# Reading a nanobody interface: S-adenosylmethionine decarboxylase proenzyme

Target, S-adenosylmethionine decarboxylase proenzyme from an unclassified Candidatus Stahlbacteria (possibly a single domain): MKLEKILGNHTIVEFYGCLPSIISDSKKVEEAFLEAARLSHARIIDSNFHYFKPYGVSGVVIIAESHFSVHTWPEYNYAAIDFFSCSDVIDVDSALNYLKSVFLPQDVKITHLVRGIVKT

Starting binder, a nanobody (VHH) of 120 residues: EVQLVESGGGLVQPGGSLRLSCAASGFTFSIDIMAWFRQAPGKEREFVAESLRDGETFYGASVVGRFTMSRDDSKNTVYLQMNSLRAEDTAVYYCAAITIGPGGAQTAYWGQGTLVTVSS

One side of the target's site is built around L19, P20, S21 and I22, with N77 and the strand residues Q106 and D107 also at the interface. The other side includes the helical residues K28, E31, A32, E35, Y98, S101 and V102, along with L104 in a loop.

The starting binder sets framework residues F37 and F47 against target L19, and its R45 hydrogen-bonds to target Q106. Its CDR2 covers target P20 and S21, while CDR3 reaches target Y98, S101, V102 and L104.

Numbering runs sequentially along each chain and follows no antibody scheme. All mutations are in the binder, and each variant is made from, and compared with, the best design so far. The structures and binding effects are computational predictions that only experiments could confirm.

## A108P

Placing proline at position 108 in CDR3 is computed to be strongly unfavorable. The original alanine only grazes target L104, and the proline variant has no reliable docked arrangement.

So slight a contact cannot explain so large a loss. Proline removes a backbone NH and restricts backbone rotation, so it may disturb the way CDR3 leads back into the framework. Alanine stays.

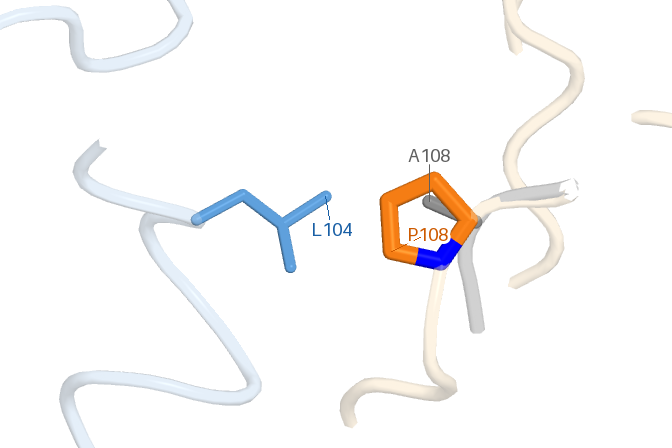
A108P beside target L104, overlaid on the earlier design's pose, with the old side chain in gray, the new one in orange and target residues in blue. Only one of the repeated predictions is pictured each time, with dashes for its possible hydrogen bonds; a bond that most other predictions lack is treated as absent in the text.

## F58S

With F58S in CDR2, predicted binding is much weaker. The phenylalanine packs against target P20 and S21, whereas the serine variant cannot be placed on the target with confidence.

Aromatic rings make good partners for proline, offering a flat face to its ring. Serine is small and polar, and probably leaves target P20 poorly covered. The binder keeps F58.

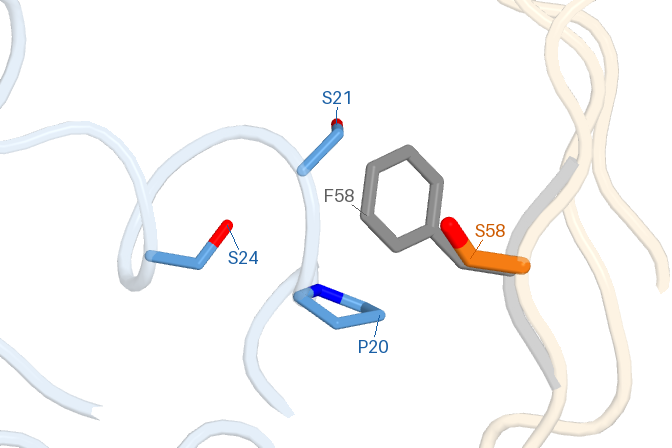
F58S overlaid on the earlier design's pose, with target P20, S21 and S24.

## I33Q

The CDR1 mutation I33Q is predicted to destabilize the complex severely. Isoleucine makes only glancing contact with target L19, S21 and I22, yet with glutamine no dependable binding mode emerges.

The surroundings suggest a reason. Target L19 and I22 are hydrophobic, and an amide brought near them may shed water without finding hydrogen-bond partners in return. The mutation is dropped.

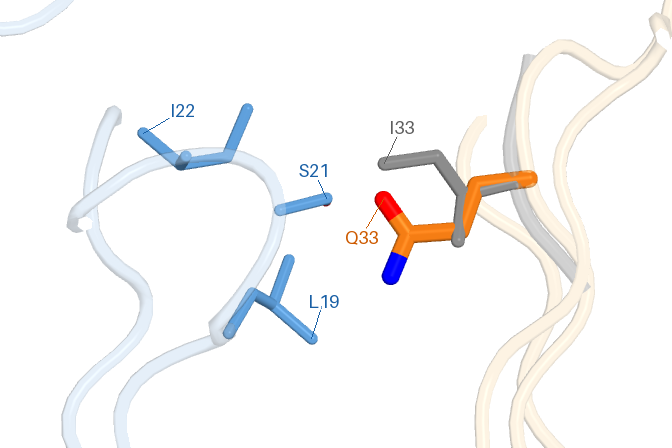
I33Q near target L19, S21 and I22, superimposed on the earlier design's pose.

## G104L

When leucine replaces G104 in CDR3, predicted affinity rises sharply. Glycine, having no side chain, merely brushes target Y98 and V102. Leucine packs against target V102 and reaches K28 and E31 on a second helix.

Although lysine and glutamate end in charged groups, their stems are hydrocarbon and can support a nonpolar neighbor. The leucine probably fills a space between these stems and the valine. This variant becomes the best design so far.

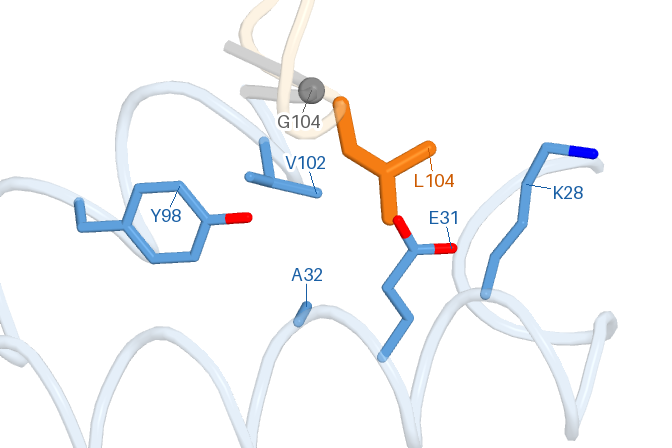
G104L among target K28, E31, A32, Y98 and V102.

## E50D

Shortening E50 in CDR2 to aspartate makes the modelled interaction much weaker. Glutamate lies against target L19, P20 and S21, and hydrogen-bonds to both the backbone and the side chain of S21. The aspartate variant yields no trustworthy pose.

The charge is unchanged, which points to geometry. With one methylene fewer, the side chain may find it harder to meet the serine while also packing well against its neighbors. E50 is retained.

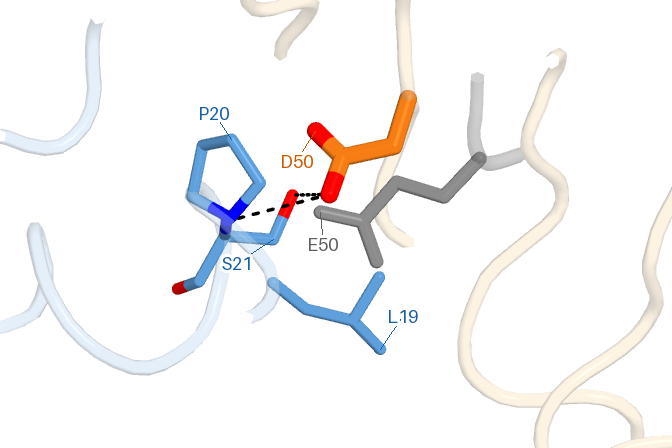
E50D with target L19, P20 and S21.

## L104Y and A108I

Together, the CDR3 mutations L104Y and A108I are computed to be highly unfavorable. Beforehand, binder L104 rests on target K28, E31 and V102, and binder A108 is only just in touch with the target's own L104. Afterwards, the binder's placement is too uncertain to assign contacts.

Tyrosine may be too large for the space between the helices, or the branched isoleucine may crowd the base of CDR3. The pair does not reveal which matters more, and neither is kept.

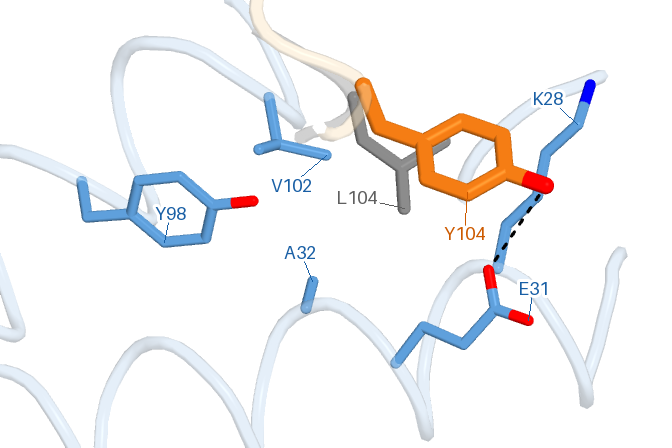
The L104Y mutation of this pair, with target K28, E31, A32, Y98 and V102.

## A108F

Predicted affinity falls steeply with A108F. Alanine's faint contact with target L104 might seem to leave room for a larger hydrophobic group, but the phenylalanine variant has no convincing docked structure.

Proline and phenylalanine have now each been tested alone here, with similar results. A reasonable inference is that the position needs a small residue with an ordinary backbone. A light contact need not mean spare room, and A108 remains.

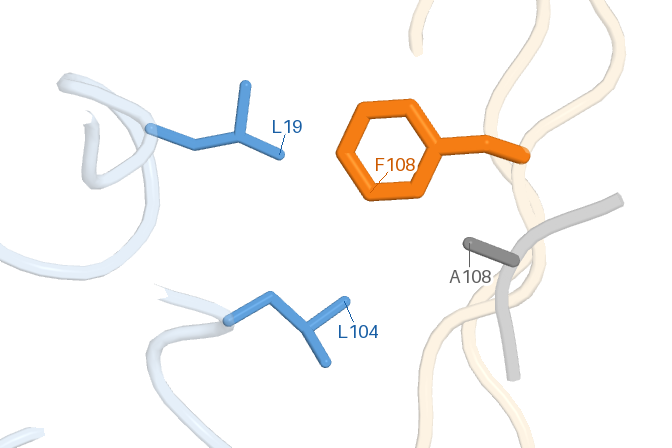
A108F near target L19 and L104.

## L52F

L52F, in CDR2, is predicted to destabilize the complex greatly. Leucine packs against target S21, while the phenylalanine version leaves the binding arrangement unresolved.

Both side chains are hydrophobic, so shape is the likelier cause. Binder E50 and F58 also contact this serine, and a broad, rigid ring may not fit among them. Leucine stays.

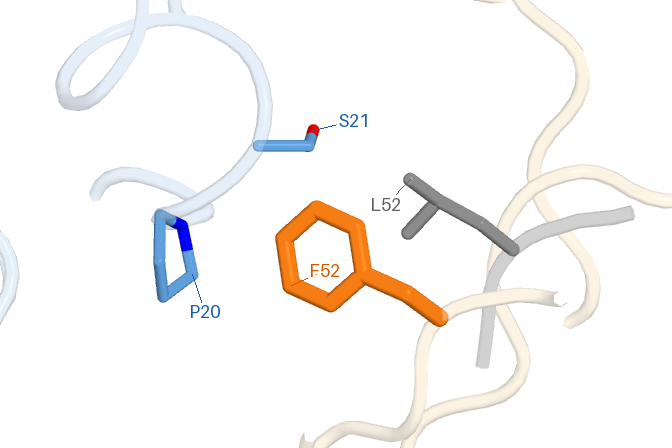
L52F beside target P20 and S21.

## G103L and A105L

With the CDR3 mutations G103L and A105L, the modelled interaction gets stronger. Binder G103 offers only a backbone hydrogen bond to target Y98. Leucine preserves that bond and adds packing on target E35. At position 105, alanine hardly reaches target S101 and V102, whereas leucine lies against the target's Y98.

Both leucines plausibly bury more helical surface, one on a glutamate stem and the other on the tyrosine. Since they arrive together, the gain belongs to the pair. Both join L104 in the best design so far.

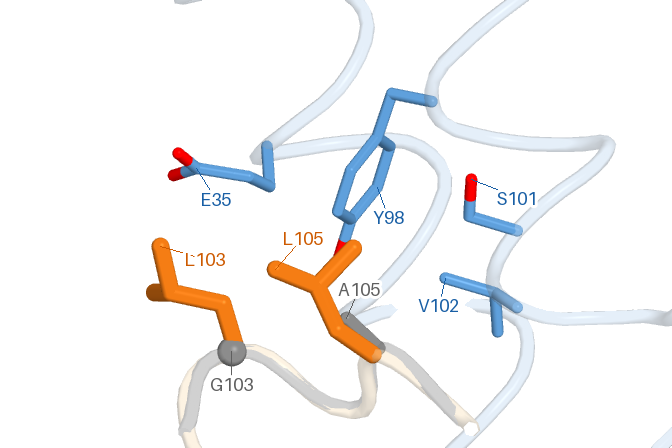
G103L and A105L with target E35, Y98, S101 and V102.

## L103I and L105P

Changing those same positions with L103I and L105P leaves predicted binding far weaker. Isoleucine 103 holds no consistent contact, so both the packing on target E35 and the backbone hydrogen bond to target Y98 disappear. Proline 105 still packs on that tyrosine. Elsewhere, binder L104 loses target K28, binder E50 loses target L19, and binder A61 loses target Y76.

Isoleucine branches close to the backbone and proline constrains it directly. Either could reshape the loop, which would fit the spread of the losses. The leucines are retained.

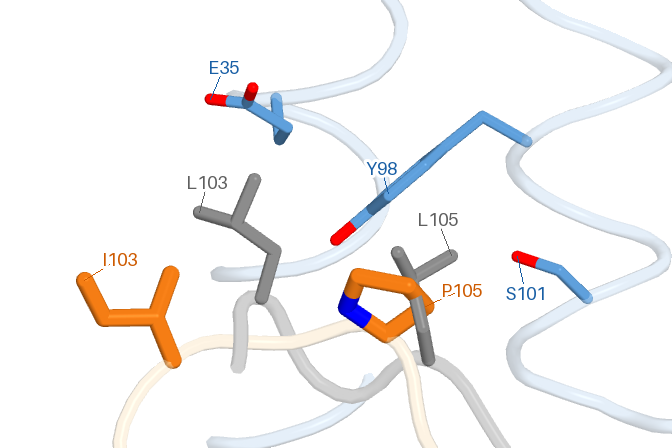
L103I and L105P with target E35, Y98 and S101.

## Q106Y

Tyrosine in place of the binder's Q106, in CDR3, is computed to be very unfavorable. Glutamine packs on target I22 and L104, hydrogen-bonds to the backbone of target V102, and makes a backbone-to-backbone hydrogen bond with target S101. Tyrosine keeps none of these and packs on target V102 instead.

The surrounding interface rearranges. Binder I33 and A108 gain packing on target I22 and L104, respectively, and binder L104 gains a backbone hydrogen bond to target Y98. However, binder I98, L103 and A61 lose their packing on target L19, E35 and Y76, respectively. The bulky ring probably pushes CDR3 out of position, and it is not adopted.

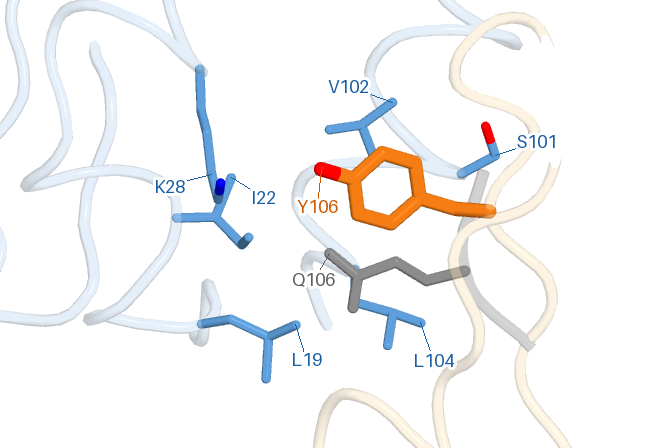
Q106Y among target L19, I22, K28, S101, V102 and L104.

## Q106A

Predicted affinity rises when the same glutamine becomes alanine. Alanine maintains the backbone hydrogen bond with target S101 and the packing on target L104. It gives up the contact with target I22 and the hydrogen bond to target V102, and binder A61 again parts from target Y76.

The contacts alone do not explain the gain. Perhaps the site is tight, or burying glutamine's flexible, polar side chain costs more than its hydrogen bond repays. Taken with the tyrosine result, this suggests that a small residue and an undisturbed backbone bond suit the position. A106 enters the best design so far.

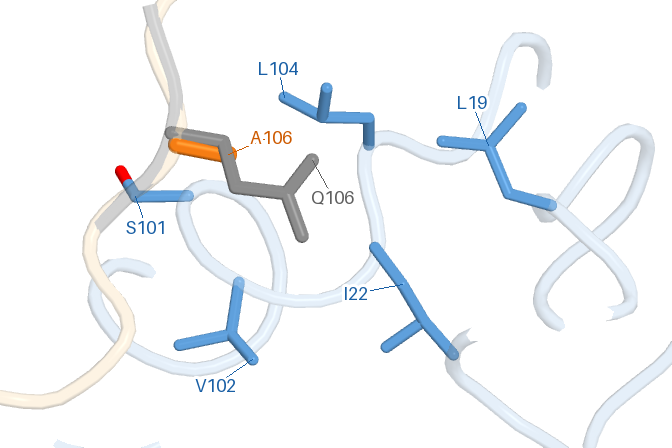
Q106A with target L19, I22, S101, V102 and L104.

## E50D with the altered CDR3

Repeated on the current design, E50D gives weaker predicted binding, though by a smaller margin than before. This time there is a structure to inspect. Aspartate preserves the hydrogen bonds to target S21 and the packing on L19 and S21, but loses P20. Binder I33 and F58 pick up target S21 and S24, respectively, while binder E44 loses target D107 and binder L103 loses target E35.

The shorter side chain can therefore reach the serine, but apparently the binder must shift to allow it. Glutamate is preferred in both backgrounds and stays.

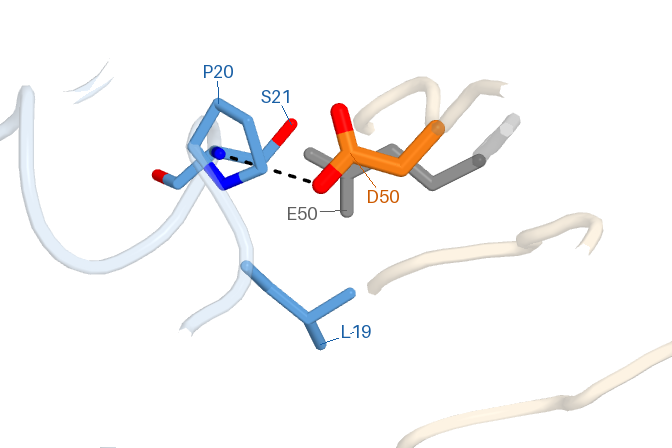
E50D in the design with the altered CDR3, beside target L19, P20 and S21.

## I98K

The modelled interaction gets far weaker with I98K in CDR3. Lysine packs on target L19 and L104, just as isoleucine does. Binder I33 gains packing on target L19, but binder R45 loses its hydrogen bond to target Q106, and binder L103 comes away from target E35.

The same neighbors can hide very different chemistry. Lysine's stem can lie against leucines, but its charged tip is probably costly to accommodate in such a nonpolar setting. I98 is kept.

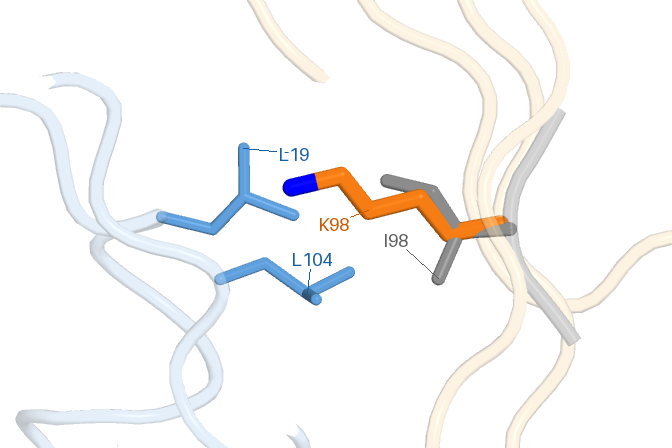
I98K with target L19 and L104.

## L105F

L105F leaves predicted affinity essentially unchanged. Phenylalanine keeps leucine's packing on target Y98 and extends to target S101.

This CDR3 position seems to have room for either hydrophobic shape, although the added contact brings no clear computed benefit. The best design so far keeps leucine.

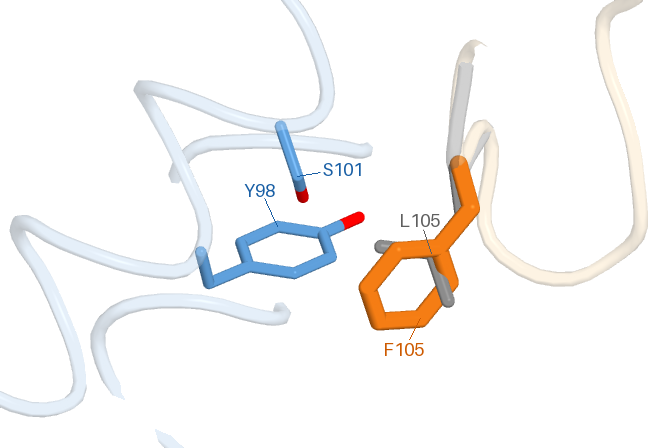
L105F beside target Y98 and S101.

## I33M

With methionine at position 33 in CDR1, predicted binding is about the same. Isoleucine skims target L19, S21 and I22, whereas methionine packs properly on L19. Binder A61 regains target Y76, but binder F47 loses target L19, and binder E50 loses its packing on target P20 and S21.

The gains and losses appear to cancel. Set beside I33Q, which was made in an earlier background, this suggests that nonpolar character matters more here than exact shape. I33 stays.

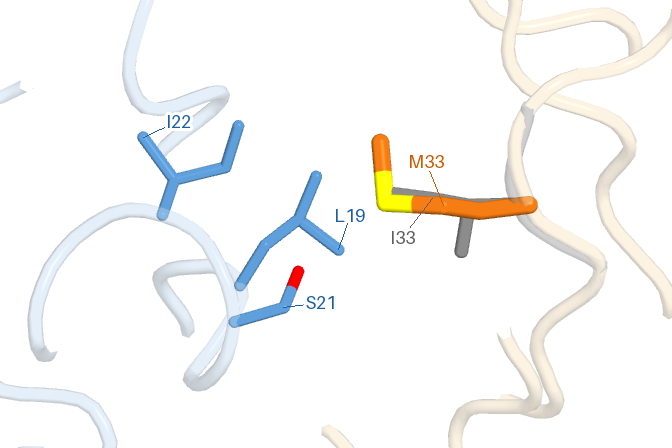
I33M near target L19, S21 and I22.

## The resulting design

The best design overall carries G103L, G104L, A105L and Q106A, all in CDR3. Its interface is modelled with confidence, and its predicted binding is much stronger than that of the starting nanobody.

Final sequence: EVQLVESGGGLVQPGGSLRLSCAASGFTFSIDIMAWFRQAPGKEREFVAESLRDGETFYGASVVGRFTMSRDDSKNTVYLQMNSLRAEDTAVYYCAAITIGPLLLATAYWGQGTLVTVSS

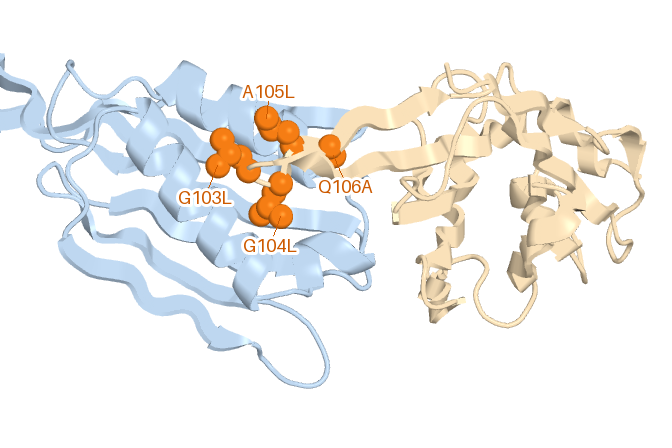
The whole final complex, with the target in pale blue, the binder in pale orange and the side chains that differ from the start as orange spheres.

## What this target wants from a binder

Around target L19, P20 and S21, the predictions favor a closely fitted, mostly nonpolar cover: an aromatic ring at binder position 58, leucine at 52, and hydrophobic side chains at 33 and 98. Glutamate at 50 supplies hydrogen bonds to target S21 at a suitable reach. Binder F37, F47, R45 and W110 complete the contacts around target L19 and Q106, though they were never varied.

On the helices, the predictions favor leucines at binder positions 103 to 105. The clearest single gain comes from binder L104, which in the final model packs on target K28, E31, A32 and V102. Binder L103 meets target E35, and position 105 accepts leucine or phenylalanine against target Y98. Alanine suits positions 106 and 108, and the favored designs all preserve the backbone hydrogen bonds to target Y98 and S101.

The predictions argue against aromatic bulk at binder positions 52, 106 and 108, proline at 108, shorter side chains at 50 and 58, and polar or charged groups at 33 and 98. They also disfavor L103I with L105P and L104Y with A108I, each judged only as a pair.